# Mutational analysis of a minibinder against a DUF1877 family protein

The starting design was a helical minibinder of 66 residues, modelled against a DUF1877 family protein from a Gammaproteobacteria bacterium.

Target sequence: MAELFMIGHPSRIEEVTADENPVDLFPCMNTLGIHVEARAQLYSLLTGVFLDDAMQLEPMMQQLTEDGPNIHLLDSSLTRQLADRDEDDIEELVGLWLECEPIEALELDGEDLSDFLFQLVHFCKTATQGDGLGVYLYSDG

Starting binder sequence: SREEKIRNLKIFLKAQSYRNGVNPKEAFSGLSEEELLELFEFYRKQGKTSEEVFELLLAEAEEKAQ

The predicted pose of the binder on its target:
Amino acid sequence: MAELFMIGHPSRIEEVTADENPVDLFPCMNTLGIHVEARAQLYSLLTGVFLDDAMQLEPMMQQLTEDGPNIHLLDSSLTRQLADRDEDDIEELVGLWLECEPIEALELDGEDLSDFLFQLVHFCKTATQGDGLGVYLYSDG
Amino acid sequence: SREEKIRNLKIFLKAQSYRNGVNPKEAFSGLSEEELLELFEFYRKQGKTSEEVFELLLAEAEEKAQ
Repeated sequence: MAELFMIGHPSRIEEVTADENPVDLFPCMNTLGIHVEARAQLYSLLTGVFLDDAMQLEPMMQQLTEDGPNIHLLDSSLTRQLADRDEDDIEELVGLWLECEPIEALELDGEDLSDFLFQLVHFCKTATQGDGLGVYLYSDG
Repeated sequence: SREEKIRNLKIFLKAQSYRNGVNPKEAFSGLSEEELLELFEFYRKQGKTSEEVFELLLAEAEEKAQ
């Protein structure tokens, strides 16, 4: 299963079961196969923290079965920082991120990364403007 | 591994330079990649914050360039 970001209230997220498809329950976006290490590089570029610390910005909240899937919460400070990016910030971040080695292996171009980051920024804006909403990651493990 | 450490260093310099409006090629031209890596690891092992490490690396590079 592909990994998905989703927007939801913690009380609704807590009720998700392994038998449910998150796209039927929440607004979702596809991660495009951009895995945790590549996402951590983006988070480090944005926040300035060490890459090791950026790897911890999607803490696991739930493990739905022993073998997954899992639900992670995007750090609230990171969500706010993403939400505050404008179009020029996004273009600059994509340029920096595109130069990272893991991105080259994914065969994604700058337009793909721009579309992904615009959508992620939109997700984060929606979550920060909503009452009690967060951005979560649904991952198969 | 050394490759992983170099990757961490490169991402760190890129991130902090972006946030601070610094051109890393100009700012760090006085230090080699190996010197930067040694200093980066040294300051990290002391428990410095990412902001402190960046400021210390900038200071080292400026001193070396004189």

Helix 1 of the binder lay across the target. Its Arg7 and Lys14 formed salt bridges with target Glu101 and Glu99, respectively, and its Ile11 rested on target Gln41. Binder Lys14, Ala15 and Tyr18 covered a patch containing target Leu45, Leu93 and Leu96, while binder Gln16 and Arg19 hydrogen-bonded to the target backbone between Leu46 and Gly48. Target Phe50, on a loop, was surrounded by binder Phe12 of helix 1, Phe40 and Arg44 of helix 3, and Ser50 and Val53 of helix 4.

All structures were predicted, and each reported effect rests on a computed assessment of the interface rather than a measurement.

## Round 1: p.Lys14Met

For p.Lys14Met, in helix 1, predicted affinity was flat, and the starting design remained the current lead. The lysine had lain against target Leu45 and Leu96, hydrogen-bonded to the Leu96 backbone and paired with Glu99. Methionine, which is also long but carries no charge, kept only the Leu45 contact. The polar interactions of the lysine therefore seemed to contribute little.

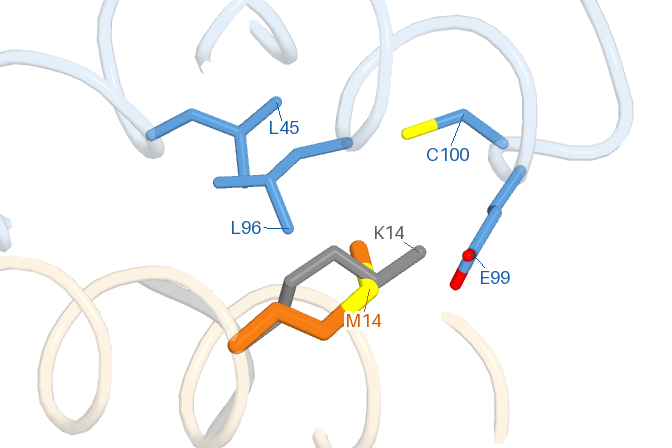
Close-up of p.Lys14Met, with the old side chain in gray, the new one in orange, and target Leu45, Leu96, Glu99 and Cys100 in blue. These views use one predicted model apiece and draw its polar contacts as dashes; some don't hold up in repeat predictions, and the text doesn't count them.

## Round 2: p.Ser50Leu

All told, the p.Ser50Leu variant was predicted to bind far more weakly, and it was discarded. Binder Ser50, in helix 4, had touched target Phe50 and hydrogen-bonded to the backbone of target Gly48. The variant could not be placed reliably on the target, so its contacts were unknown. Leucine was plausibly too bulky for a position so close to the target loop.

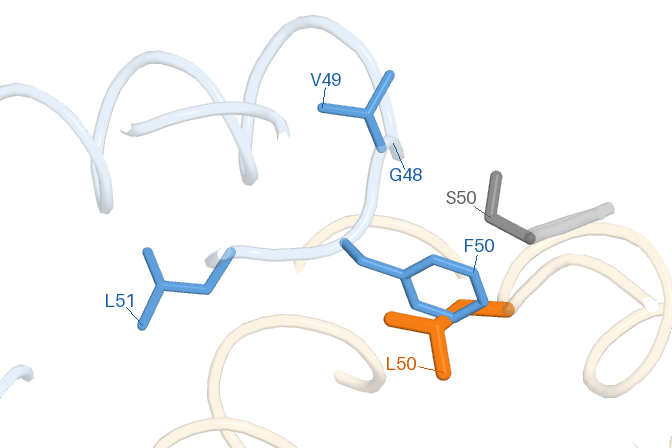
The p.Ser50Leu variant laid onto the earlier design's pose, with target Gly48, Val49, Phe50 and Leu51.

## Round 3: p.Ser50Ala

When p.Ser50Ala was examined, the prediction was enhanced binding, and the variant became the current lead. Alanine gave up the hydrogen bond to target Gly48 but stayed against target Phe50. Taken with the leucine result, this suggested a preference for a small, nonpolar side chain beside the aromatic ring. Alanine also favors helical structure more than serine does, which may have helped.

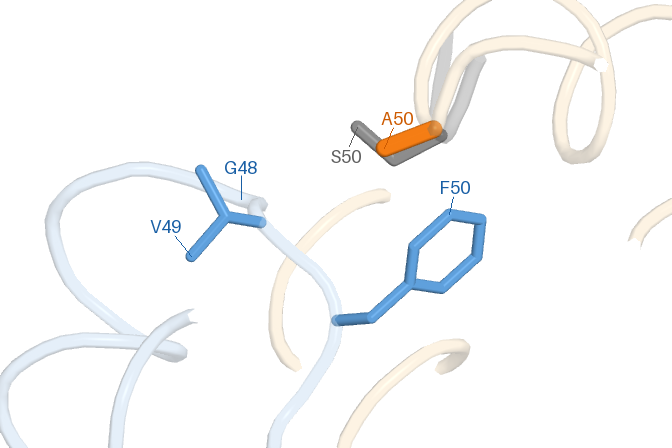
Close-up of p.Ser50Ala with target Gly48, Val49 and Phe50.

## Round 4: p.Lys48Glu

With p.Lys48Glu, predicted affinity went down, and the mutation was not kept. This binder loop position only grazed target Phe50 with either side chain, so direct contacts did not explain the loss. Because the target site is rich in acidic residues, the charge reversal may have been unfavorable at longer range.

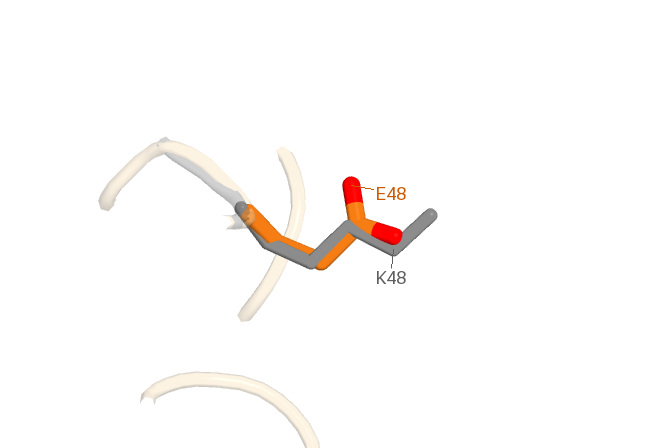
Close-up of p.Lys48Glu, with no target residue near enough to be drawn.

## Round 5: p.Phe12His

Overall, the p.Phe12His variant was predicted to bind more strongly, and it became the current lead, retaining Ala50. Histidine at this helix 1 position lay against target Phe50, as phenylalanine had, and binder Arg7 gained a contact with target Leu51. The smaller, more polar ring may have preserved aromatic packing while letting the helix settle more favorably.

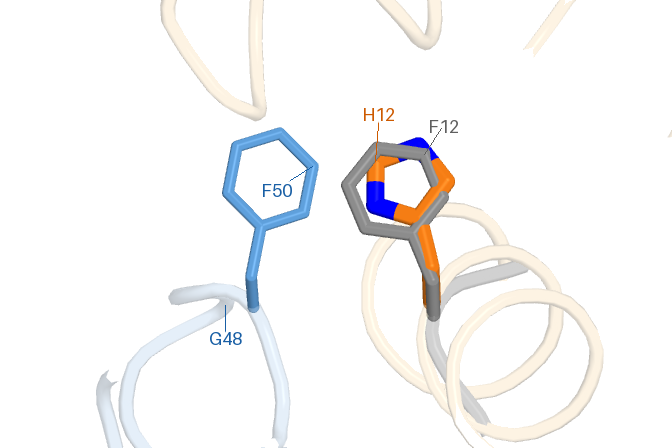
Close-up of p.Phe12His with target Gly48 and Phe50.

## Round 6: p.Arg19Phe

The call for p.Arg19Phe was no appreciable change in predicted binding, and the current lead stood. In that lead, Arg19 of helix 1 hydrogen-bonded to the backbone of target Leu46 and leaned on Thr47. Phenylalanine instead made hydrophobic contacts with target Leu46 and Leu93, and the binder moved.

Binder Arg7 gained a salt bridge to target Glu104 and a hydrogen bond to the Glu99 backbone, but left Leu51. Binder His12 and Lys14 lost their packing against target Phe50 and Leu45, respectively, and binder Glu4 approached the similarly charged target Glu101. The gains and losses apparently cancelled.

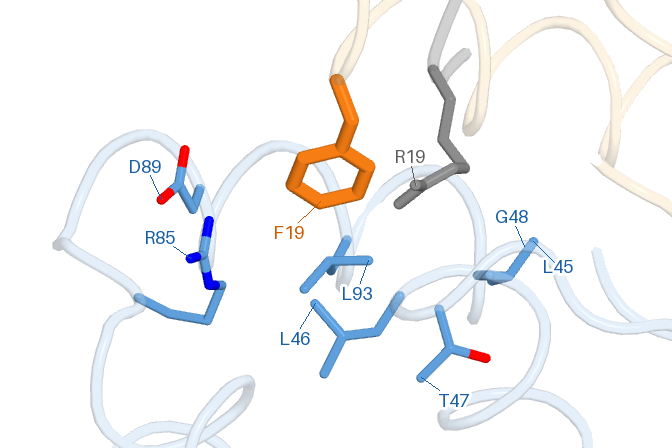
Close-up of p.Arg19Phe with target Leu45 to Gly48, Arg85, Asp89 and Leu93.

## Round 7: p.Arg19Glu

For p.Arg19Glu, predicted affinity fell, and arginine was retained. Glutamate lost both the hydrogen bond to target Leu46 and the packing against Thr47, merely brushing target Leu45 to Gly48 and Arg85. A carboxylate can neither donate a hydrogen bond to a backbone carbonyl nor offer much hydrophobic surface, which probably left it with nothing to replace the lost contacts.

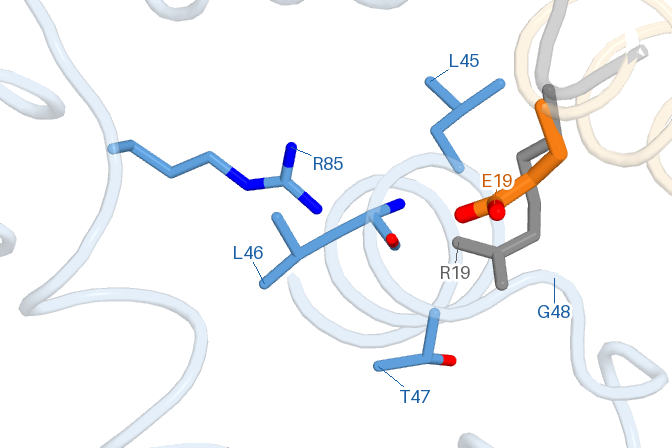
Close-up of p.Arg19Glu with target Leu45 to Gly48 and Arg85.

## Round 8: p.Arg19Trp

On balance, the p.Arg19Trp variant was expected to bind much like the current lead, which was kept. Tryptophan hydrogen-bonded to the backbone of target Leu45 and Leu46, and exchanged the Thr47 contact for packing against Leu46, Arg85, Asp89 and Leu93.

The binder again shifted. Its Arg7 paired with target Glu104, its Ile11 met target Glu99, and its Tyr18 hydrogen-bonded to target Asp89. Meanwhile, binder Arg7 and Lys14 came away from target Leu51 and Leu45, and binder Gln16 lost its hydrogen bond to target Gly48. Accommodating the large ring seemed to cost about as much as it gained.

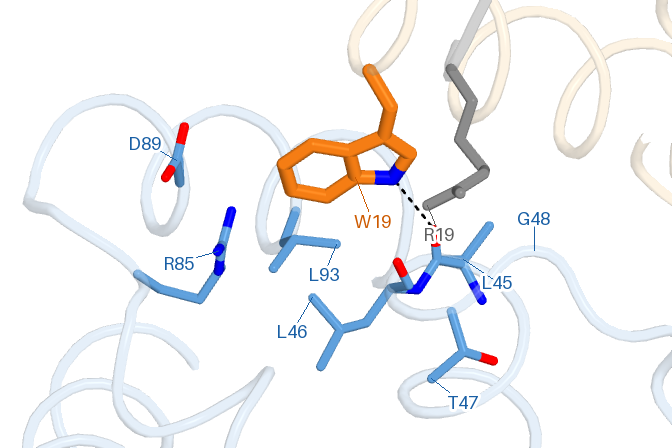
Close-up of p.Arg19Trp with target Leu45 to Gly48, Arg85, Asp89 and Leu93.

## Round 9: p.Thr49Phe

When p.Thr49Phe was assessed, the prediction was greatly reduced binding, and the mutation was dropped. Neither side chain at this binder loop position had more than marginal contact with target Phe50, and binder Arg7 even gained packing and a salt bridge with target Glu37. The contacts thus left the loss unexplained. One possibility is that threonine, a common helix-capping residue, helped to organize the start of helix 4.

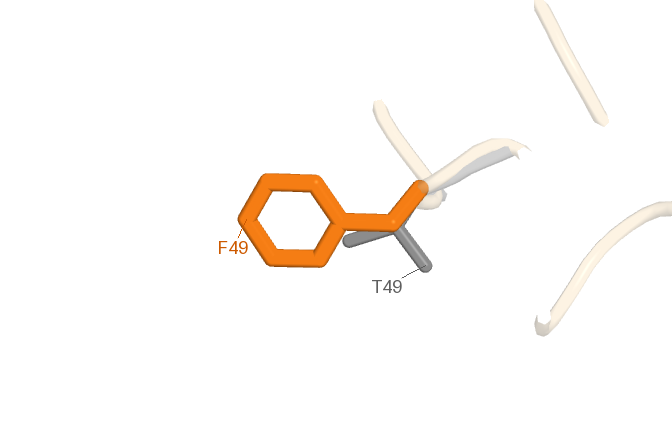
Close-up of p.Thr49Phe, with no target residue close enough to appear.

## Round 10: p.Gln16Ala

With p.Gln16Ala, predicted affinity dropped sharply, and the current lead was unchanged. Binder Gln16 had reached from helix 1 to hydrogen-bond with the backbone of target Gly48, which a methyl side chain cannot do. No dependable pose emerged for the variant. Glutamine may have helped to position the helix on the target loop, although the tryptophan variant of round 8 had tolerated losing this bond while gaining others.

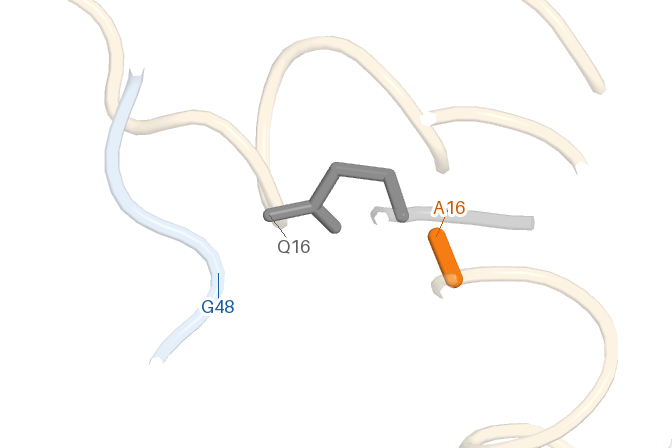
Close-up of p.Gln16Ala with target Gly48.

## Round 11: p.Lys14Ala

All told, the p.Lys14Ala variant was predicted to bind about as well as the current lead, and it was not adopted. Truncation removed the packing against target Leu45 and Leu96 and the salt bridge to Glu99, leaving only a faint contact with Leu45. As with methionine, the lysine appeared dispensable. Salt bridges often yield little when both charges can be well hydrated apart.

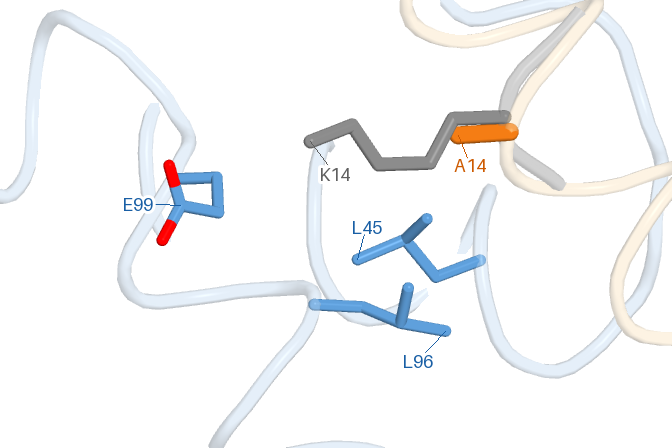
Close-up of p.Lys14Ala with target Leu45, Leu96 and Glu99.

## Round 12: p.Arg44Asn

The computed call for p.Arg44Asn was reduced binding, so arginine stayed. From helix 3, binder Arg44 had flanked target Phe50 and formed a salt bridge with target Asp52. The shorter, neutral asparagine lost the bridge and scarcely reached the ring. Binder Ala50 picked up target Val49, while binder Arg7 lost target Leu51. Both length and charge may have mattered, but this mutation did not separate them.

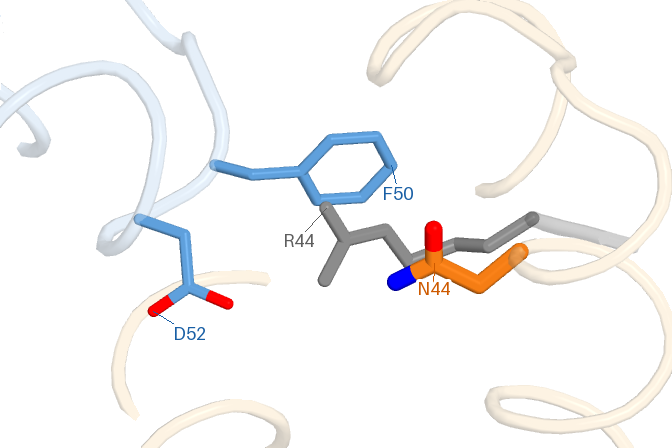
Close-up of p.Arg44Asn with target Phe50 and Asp52.

## Round 13: p.Tyr18Arg

For p.Tyr18Arg, predicted affinity went up, and Arg18 joined His12 and Ala50 in the current lead. Tyrosine at this helix 1 position had rested on target Glu92, Leu93 and Leu96. Arginine preserved that packing and added a salt bridge to Glu92 and hydrogen bonds to the backbone of target Leu45 and Leu46. Its aliphatic stem and charged tip seemed well matched to a site combining leucines with oxygen acceptors. This apparently outweighed its proximity to the positive target Arg85 and the loss of contact between binder Lys14 and target Leu96.

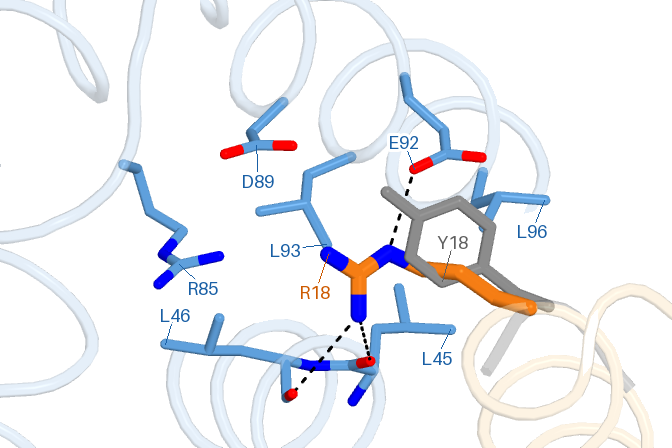
Close-up of p.Tyr18Arg with target Leu45, Leu46, Arg85, Asp89, Glu92, Leu93 and Leu96.

## Round 14: p.Ile11Pro

Overall, the p.Ile11Pro variant was predicted to bind much more weakly, and it was set aside. Binder Ile11 had packed against target Gln41 and Cys100, whereas proline only skimmed target Leu45 and Cys100. Binder Lys14 regained target Leu96, but binder Arg7 lost target Leu51, and binder Arg18 lost its hydrogen bond to target Leu46. Proline lacks a backbone amide hydrogen, so it probably distorted helix 1 as well as removing local packing.

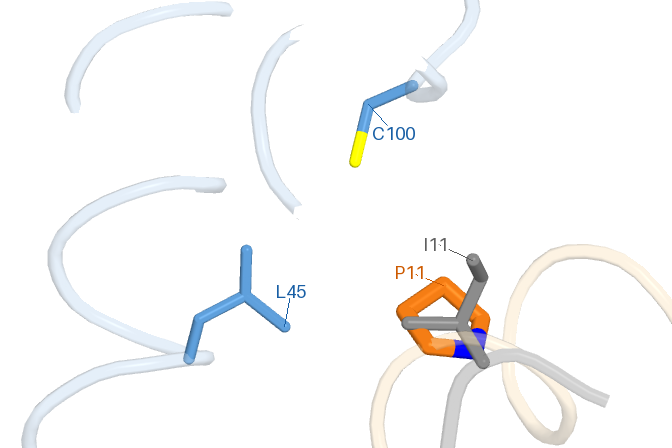
Close-up of p.Ile11Pro, with the old binder laid onto the new pose beside target Leu45 and Cys100.

## Round 15: p.Arg19Met

When p.Arg19Met was examined, the prediction was essentially unaltered binding, and the current lead stood. In that lead, binder Arg19 hydrogen-bonded to the backbone of target Leu46 and Thr47 and lay against Thr47. Methionine kept the packing without the hydrogen bonds, suggesting that nonpolar contact could suffice here.

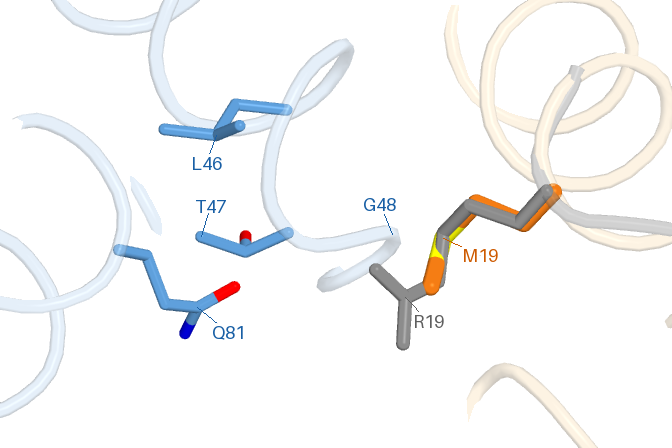
Close-up of p.Arg19Met with target Leu46, Thr47, Gly48 and Gln81.

## Round 16: p.Arg19Gln

With p.Arg19Gln, predicted affinity stayed level, and the mutation was not carried forward. Glutamine kept the hydrogen bonds to the backbone of target Leu46 and Thr47 but lost the packing, while binder Ile11 gained a contact with target Leu45. Across the substitutions at binder position 19, either hydrogen bonding or packing seemed sufficient. Only glutamate, which supplied neither, fared worse.

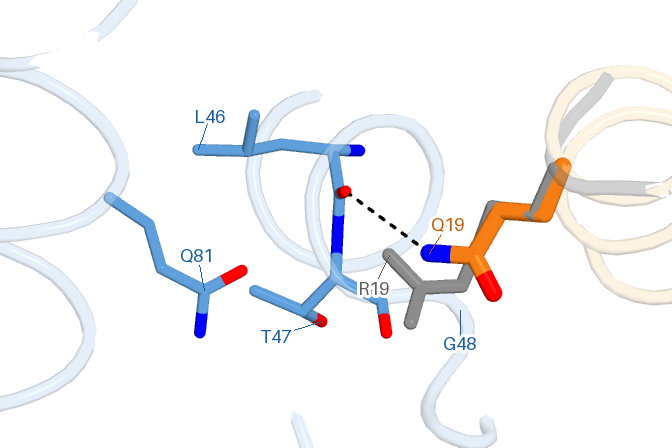
Close-up of p.Arg19Gln with target Leu46, Thr47, Gly48 and Gln81.

## Resulting design and target preferences

The best design was p.Phe12His + p.Tyr18Arg + p.Ser50Ala, reached in round 13. It was predicted to bind far better than the starting design, and its interface was modelled with confidence.

Final binder sequence: SREEKIRNLKIHLKAQSRRNGVNPKEAFSGLSEEELLELFEFYRKQGKTAEEVFELLLAEAEEKAQ

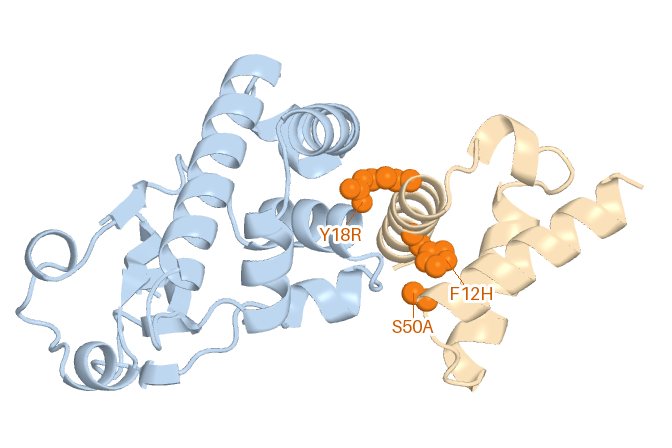
The whole final complex, with the target in pale blue, the binder in pale orange, and the altered binder side chains His12, Arg18 and Ala50 as orange spheres.

The predictions favored a close fit around target Phe50, provided by binder positions 12, 40, 44, 50 and 53. Histidine was preferred to phenylalanine at 12, a small nonpolar alanine suited 50, and a long, positive arginine at 44 also reached target Asp52. Along binder helix 1, they favored isoleucine over proline at 11, a glutamine able to hydrogen-bond to the target backbone at 16, and an arginine at 18 that combined leucine packing, backbone hydrogen bonds and pairing with target Glu92. Binder Arg7, Asn8, Ala15, Phe40 and Val53 also contacted the target, but were never varied.

Binder position 14 tolerated methionine and alanine, and position 19 accepted aromatic, aliphatic and neutral polar replacements, all without predicted gain. The changes disfavored in the binder were bulky residues at 49 or 50, proline within helix 1, shortening of Gln16 or Arg44, and negative charge at 19 or 48.